The surface that concerns us lies on the toxin HigB-2 from Enterobacterales, where helices from the two ends of the chain meet a few strands. It mixes hydrophobic side chains with charged ones, and our binder, a nanobody, covered it mainly with its three CDR loops.

Here is the target: MLHFIETPIFERWINDLLTPDEYQKFQAHLLTDPTAGPTISHTGGCRKIRWALPAKGKSGGIRVIYYYLTTDGEIHLLYAYPKSEQENLTDAQKAVMKKFAELIEAAK

And here is the starting nanobody: DVQLVESGGGLVQPGGSLRLSCAASGFTIYDSIMSWFRQAPGKEREFIGAIYGRGGRTYYAVSEKGRFTISRDNSKNTLYLQMNSLRPEDTAVYYCAALYAYREGGSHILAEYWGQGTLVTVSS

The two are predicted to dock like this:
Amino acid sequence: MLHFIETPIFERWINDLLTPDEYQKFQAHLLTDPTAGPTISHTGGCRKIRWALPAKGKSGGIRVIYYYLTTDGEIHLLYAYPKSEQENLTDAQKAVMKKFAELIEAAK
Amino acid sequence: DVQLVESGGGLVQPGGSLRLSCAASGFTIYDSIMSWFRQAPGKEREFIGAIYGRGGRTYYAVSEKGRFTISRDNSKNTLYLQMNSLRPEDTAVYYCAALYAYREGGSHILAEYWGQGTLVTVSS
């Protein structure tokens, strides 16, 4: 069974970005296909999924960075940010995401 | 000013136990991913485990499963590593590390910090 594991960083930002109902819908979507977000190069296999908020238009969309640990059925929710803030991760952010992926893989 | 200070290292006999502490200042460990690493002489730094989230969920490297326990005391802002059944191969400098986030100028910043390390020697 798939289940979500949130970092404190993700918990902090997701509450600023989505209402509880919106977050529940996002989680339901990701559970249907944990590989829906394409992998991000130089992050050790982290994925980015775009999530639109129809009531808020295009500017209300967010990006969620996550790591899918297939062997354990875990979806690690690492980071989230609004589309208006940035489109793609910076090289520095990718390096940090790679460290997250390494921590998760080492723990399995 | 962010600081991580490890303590509790020392000389211990094989089969013994040791508890390491990592005192954090300048940020709250509850809001962070806290981890332990070690580096033996002549080897690359090795991940031991991490703790994060509201419930304090722990993750361990497969090689250390069952012997080491990571815990934290949020009221003292301190991370712990309980090491049991120690072997000479566990001789290393032990480091704590933190990943945490803050907001600066409207941007989300992810930061990484390391302690100075504490030496553990396992020897008869």
């Amino acid at each position: 069974m798939l289940h979500f594991i949130e970092t404190p960083i993700f918990e902090r930002w997701i509450n600023d970005l989505l209402t509880p109902d919106e977050y529940q819908k996002f989680q339901a979507h990701l559970l249907t296909d944990p590989t829906a977000g394409p992998t991000i190069s130089h992050t050790g296999g982290c994925r980015k999924i775009r999530w639109a908020l129809p009531a808020k238009g295009k500017s209300g969309g967010i990006r969620v960075i996550y790591y899918y640990l297939t062997t354990d059925g875990e979806i690690h929710l690492l980071y989230a940010y609004p589309k208006s803030e940035q489109e793609n991760l910076t090289d520095a952010q990718k390096a940090v995401m790679k460290k997250f992926a390494e921590l998760i893989e080492a723990a399995k | 000013d962010v600081q991580l200070v490890e303590s509790g290292g020392g000389l211990v006999q094989p089969g013994g136990s040791l508890r390491l502490s990592c005192a954090a200042s300048g940020f709250t460990i509850y809001d962070s991913i806290m981890s332990w690493f070690r580096q033996a002489p002549g080897k690359e730094r090795e991940f031991i485990g991490a703790i994060y989230g509201r419930g304090g969920r722990t993750y361990y490297a497969v090689s250390e499963k069952g012997r080491f326990t990571i815990s934290r005391d949020n009221s003292k802002n301190t991370l712990y590593l309980q090491m049991n059944s120690l072997r000479p191969e566990d001789t290393a400098v032990y480091y704590c590390a933190a990943l945490y986030a803050y907001r600066e100028g409207g941007s989300h910043i992810l930061a990484e910090y390391w302690g100075q390390g504490t030496l553990v020697t396992v020897s008869s």

Numbering is sequential along each chain, with no antibody scheme. Every structure and effect on binding here is a computed guess, presumably reasonable, but never measured. Each step was made from the best design so far, the reference, and compared with it.

## Step 1: L99I and Y100Q

We begin in CDR3, where the binder's L99 rested on target F100 and its Y100 only grazed target I9. The pair of replacements was predicted to be tolerated, without gain, so the reference stayed. I99 reached target I9 and V96 as well as F100, while Q100 remained peripheral. The wider contact brought no net benefit here.

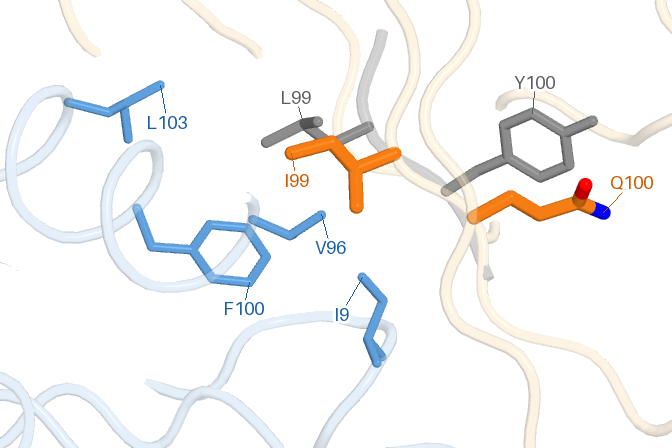
L99I and Y100Q, with old side chains gray, new ones orange, and target I9, V96, F100 and L103 blue. Here and below, any dashes link polar atoms that lie close in one sampled model; the description keeps to bonds found in a majority of the models.

## Step 2: R57T and Y100A

R57, in CDR2, lay against target I5 and formed a salt bridge with target E74; it was replaced along with the peripheral Y100. The variant ranked about the same and was not kept. Its pose was uncertain, so contacts cannot explain why losing the arginine seemed harmless.

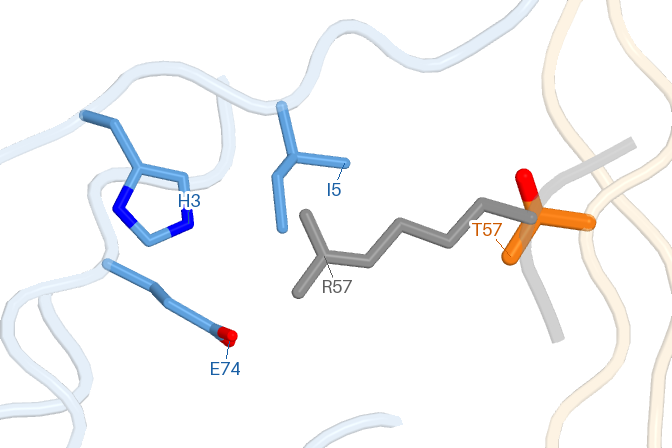
R57T beside target H3, I5 and E74.

## Step 3: I33L and Y59H

I33 in CDR1 touched target T7 and F100, and Y59 in CDR2 touched target H76 and A107. Replacing both was predicted to diminish binding. No reliable pose emerged; either the shifted branch of leucine or the smaller, more polar histidine may have fitted poorly.

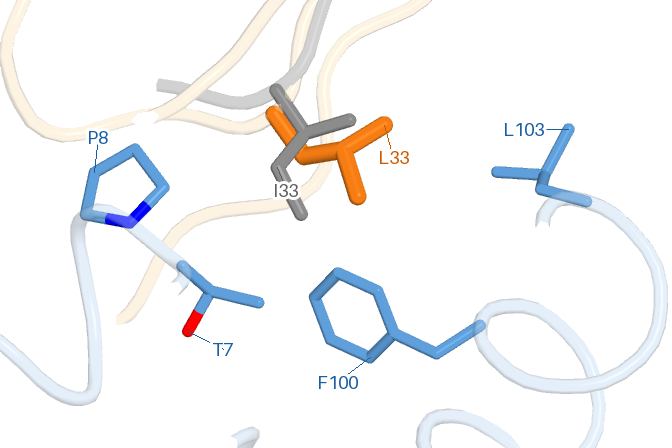
I33L among target T7, P8, F100 and L103.

## Step 4: Y52N and L110V

The CDR2 residue Y52 covered target I5, T7 and P8 and hydrogen-bonded to H76, while L110 in CDR3 sat against target I9 and V96. This design ranked worse and could not be placed with confidence. Both replacements shrank a side chain, so lost packing at either site is plausible.

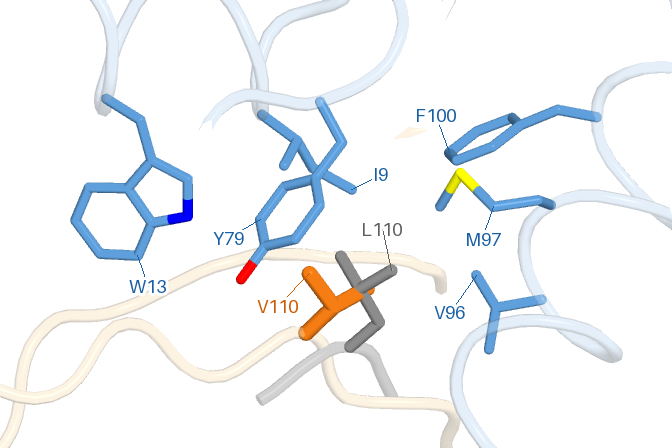
L110V near target I9, Y79 and V96.

## Step 5: Y52K

Now Y52 changed alone, with lysine replacing the ring that lay over target I5, T7 and P8. The result was expected to be a weaker binder. Its pose was unsettled, but a flexible, charged chain presumably substituted poorly for a flat ring and its hydrogen bond.

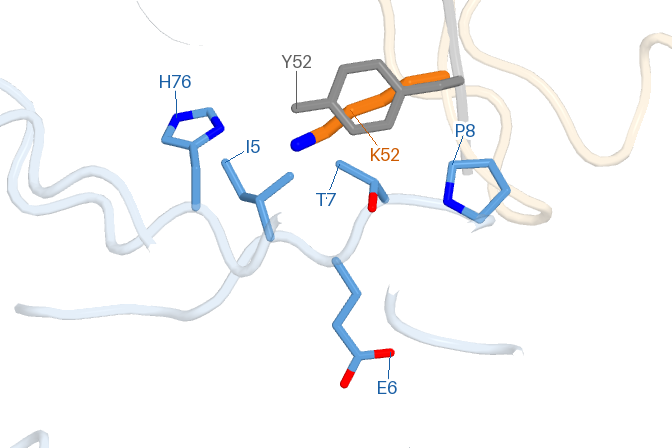
Y52K laid onto the earlier design's pose, with target I5, T7, P8 and H76.

## Step 6: S32M and Y59L

S32 in CDR1 just brushed target P8, and Y59 leaned on target H76 and A107. Together the replacements were predicted to be damaging, and the starting design remained the reference. There was no dependable pose. Both variants lacking Y59 had ranked worse, hinting that its ring mattered, though each carried a second change.

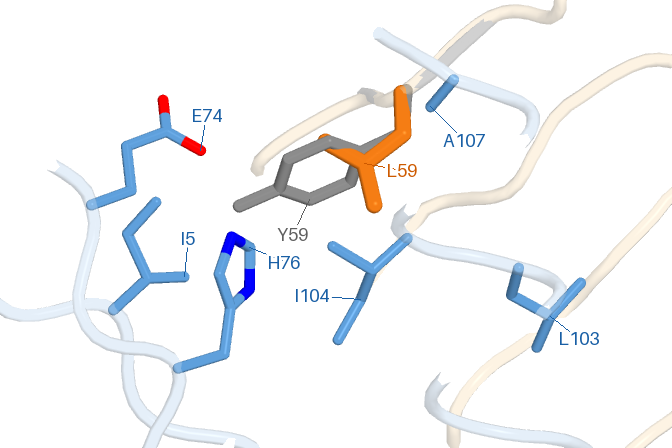
Y59L laid onto the earlier design's pose, with target H76, L103, I104 and A107.

## Step 7: I33V

Back in CDR1, the isoleucine against target T7 and F100 was shortened by one carbon. This ranked better and became the reference. V33 kept target F100 and touched P8 in place of T7. Elsewhere, binder H108 gained a hydrogen bond to target D16 and lost a backbone one to Y79, while framework residues F47 and V62 let go of target A106. Perhaps the smaller side chain let the nanobody settle differently.

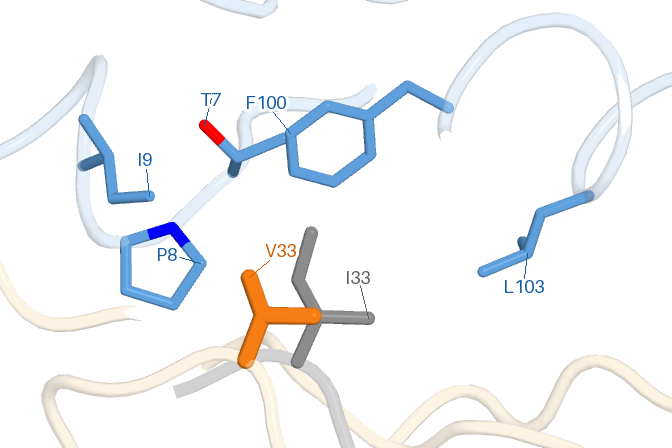
I33V with target T7, P8 and F100.

## Step 8: L99I

In this reference, binder L99 touched target V96 and F100. With isoleucine there, the design was predicted to bind far more tightly, and it was carried forward. I99 held both contacts and added target I9, suggesting that branching nearer the backbone suited this hydrophobic patch. Those same contacts brought no gain in step 1, so either Y100Q offset the benefit or it depended on V33.

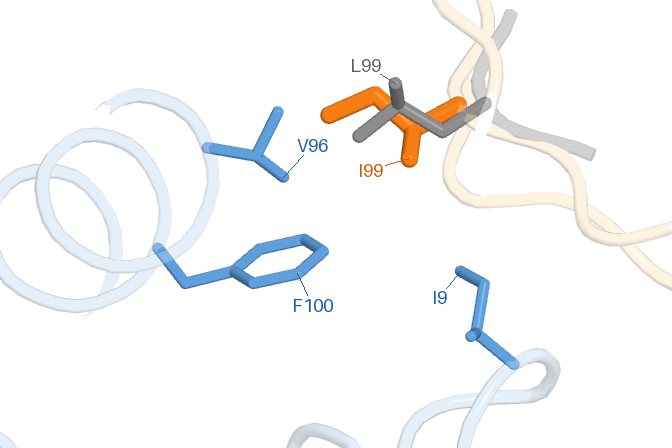
L99I against target I9, V96 and F100.

## Step 9: Y102W and L110W

Two tryptophans entered CDR3, where Y102 skimmed target R12 and W13, and L110 nestled against target I9, Y79 and V96. The variant ranked far worse, with no trustworthy pose. Crowding at the closely packed position 110 is a reasonable guess, although the replacements were not separated.

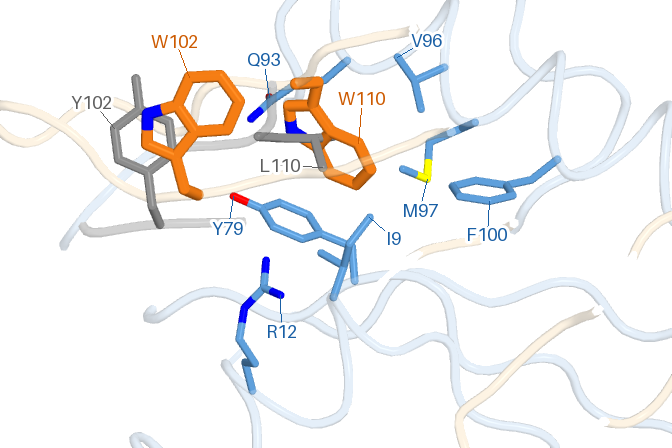
L110W and Y102W with target I9, R12, Y79 and V96.

## Step 10: R57L

By now, binder R57 met the target only through its salt bridge to E74. Leucine here was predicted to diminish binding, and it found no stable contact. The lost charge pair may have contributed, but cannot be the whole explanation, since threonine was tolerated alongside Y100A in step 2.

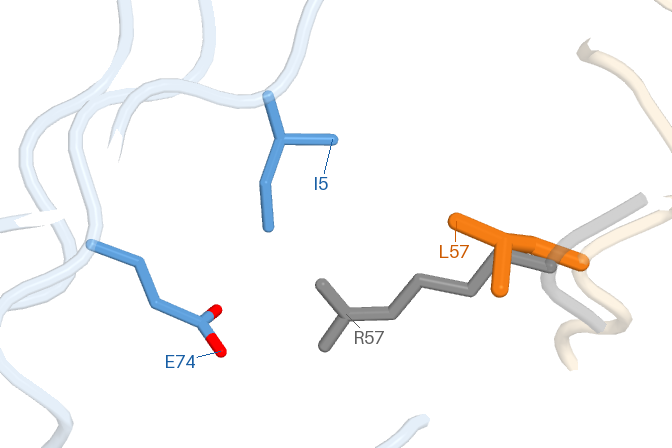
R57L near target I5 and E74.

## Step 11: A101G and H108I

In CDR3, A101 touched target I9 and W13, with a backbone hydrogen bond to R12. Binder H108 lay against target W13, P82 and E85 and hydrogen-bonded to D16 and E85. The double replacement was predicted to be severely damaging. Its pose was doubtful, but glycine may have loosened the loop, and isoleucine's side chain cannot hydrogen-bond.

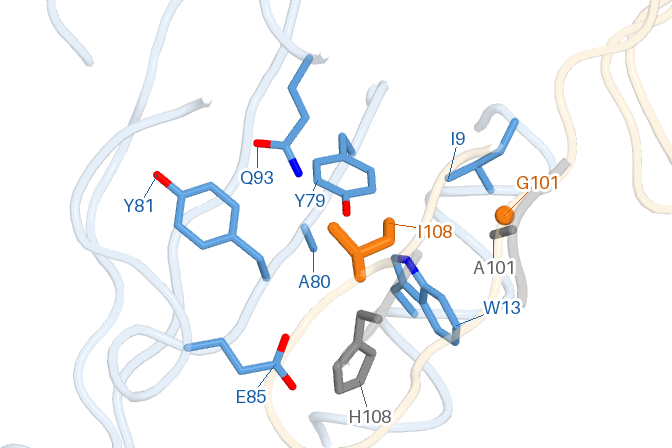
H108I and A101G laid onto the earlier design's pose, with target I9, W13, Y79 and E85.

## Step 12: Y100T and H108R

Binder Y100 still hardly met target I9, while H108 linked target D16 and E85. These replacements were predicted to boost binding, and both entered the reference. T100 stayed marginal; R108 kept the histidine's packing and formed salt bridges with both acids, a likely source of the gain. Binder V33, R57 and Y59 picked up target T7, I5 and H76 respectively, though A101 lost its backbone bond to target R12.

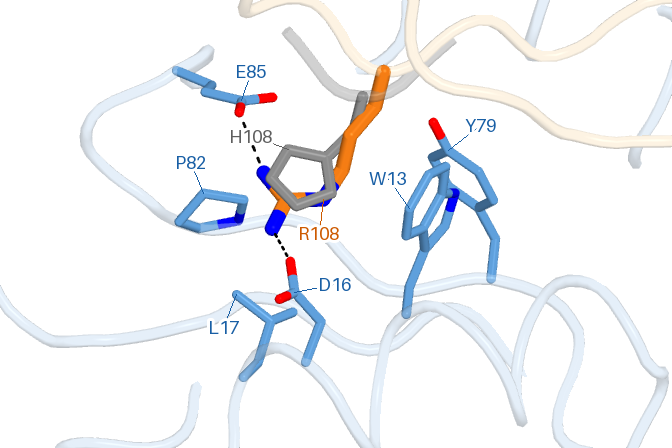
H108R with target W13, D16, P82 and E85.

## Step 13: R108H

The arginine bridging target D16 and E85 went back to histidine, with binder T100 retained. This ranked worse, so R108 stayed. Hydrogen bonds replaced its salt bridges, and the packing just gained by V33, R57 and Y59 disappeared. Binder A101 regained its bond to target R12, and binder D31 formed a salt bridge there too, apparently without making up the difference. Positive charge probably suited the acidic pair.

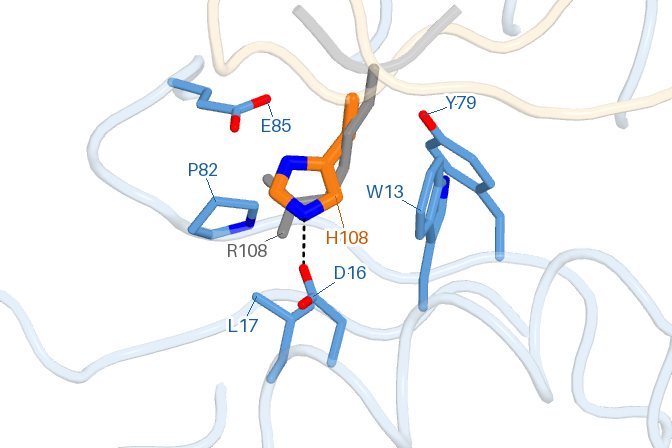
R108H beside target W13, D16 and E85.

## Step 14: R108I

The same arginine, resting on target W13 and P82 between the acids, next became isoleucine. The design was predicted to bind far more weakly, and its placement was unclear. A purely hydrophobic side chain presumably left target D16 and E85 without a partner, which could also help explain step 11.

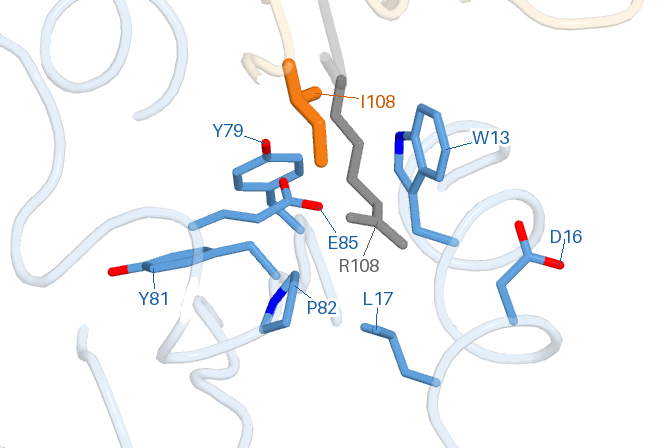
R108I among target W13, D16, P82 and E85.

## Step 15: G53D and R108H

G53 in CDR2, in glancing contact with target P8, became aspartate, while the salt-bridging R108 again became histidine. The combination was predicted to be advantageous and became the reference.

H108 resumed its hydrogen bonds to target D16 and E85. Since R108H alone had ranked worse, the credit appears to belong to G53D. Yet D53 only brushed target I5, E6 and P8, so its effect may have been indirect. Its neighbour Y52 gained packing on target I5 and H76 and a hydrogen bond to H76, although binder Y52 and V33 left target P8, and binder F47 left target A106.

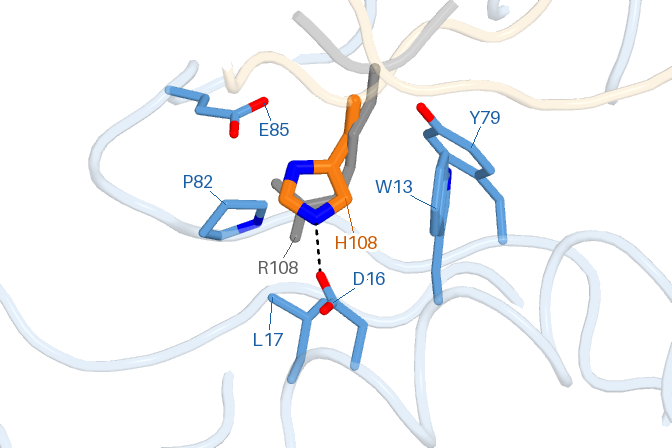
R108H with target W13, D16, Y79 and E85.

## Step 16: A101G and H108T

Binder A101 again sat on target I9 and W13, and H108 spanned target D16 and E85. With glycine and threonine there, the variant was expected to be a much weaker binder and was dropped.

G101 scarcely reached target I9 and R12. T108 touched target W13 and Y79 and hydrogen-bonded to Y79 and E85, but missed D16 and P82. Binder R103 also lost its salt bridge to target D16, binder R54 approached the like-charged target R12, and binder Y59 and I99 lost some packing while F47 gained some. Releasing D16 and removing alanine's methyl group may both have contributed.

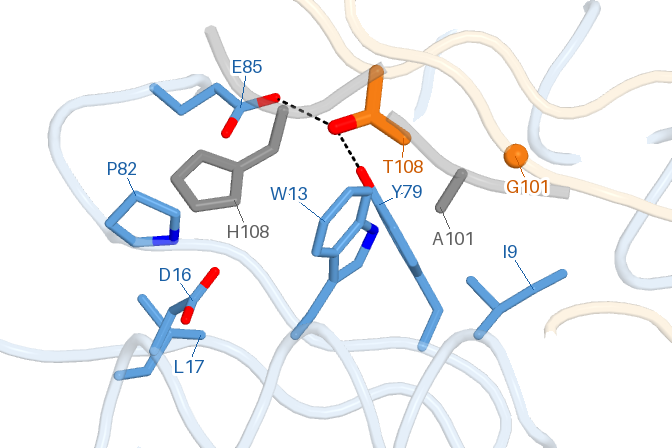
H108T and A101G with target I9, W13, D16 and E85.

## The design and its lessons

The best design came from step 15. It carried I33V, G53D, L99I and Y100T, ranked far better than the start, and had a confidently predicted interface.

Here is its sequence: DVQLVESGGGLVQPGGSLRLSCAASGFTIYDSVMSWFRQAPGKEREFIGAIYDRGGRTYYAVSEKGRFTISRDNSKNTLYLQMNSLRPEDTAVYYCAAITAYREGGSHILAEYWGQGTLVTVSS

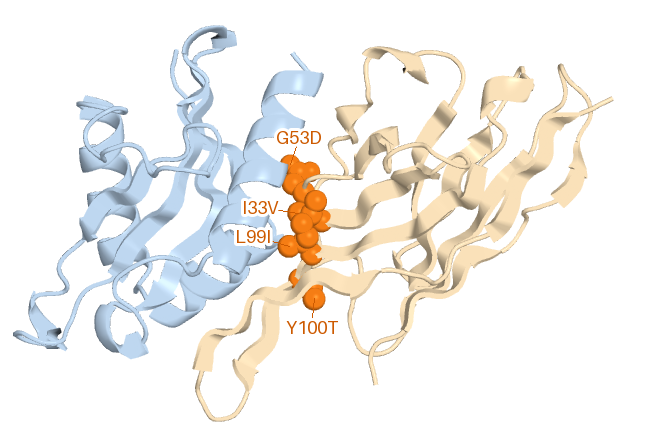
The whole final complex, with the target pale blue, the binder pale orange, and side chains that differ from the start as orange spheres.

So what does this target want? On its hydrophobic patch of I9, V96 and F100, the predictions favored modest aliphatic side chains: valine at binder position 33, isoleucine at 99, and probably leucine at 110. In CDR2 they favored tyrosine at 52, against target I5 and H76, aspartate beside it at 53, and arginine over leucine at 57. Tyrosine at 59, over target L103, I104 and A107, also seemed worth keeping.

Around target W13, D16 and E85, they favored a side chain at binder position 108 that could both pack and reach the two acids. Histidine served in the best design, although arginine ranked better in the direct comparison and was never tried with D53. Salt bridges from binder R54, R103 and E112 to target E11, D16 and K99, respectively, completed the modelled interface.

The predictions argued against lysine at binder position 52 and, strongly, isoleucine at 108. From paired replacements only, they also cautioned against glycine at 101, threonine at 108, and either shrinking or enlarging the leucine at 110.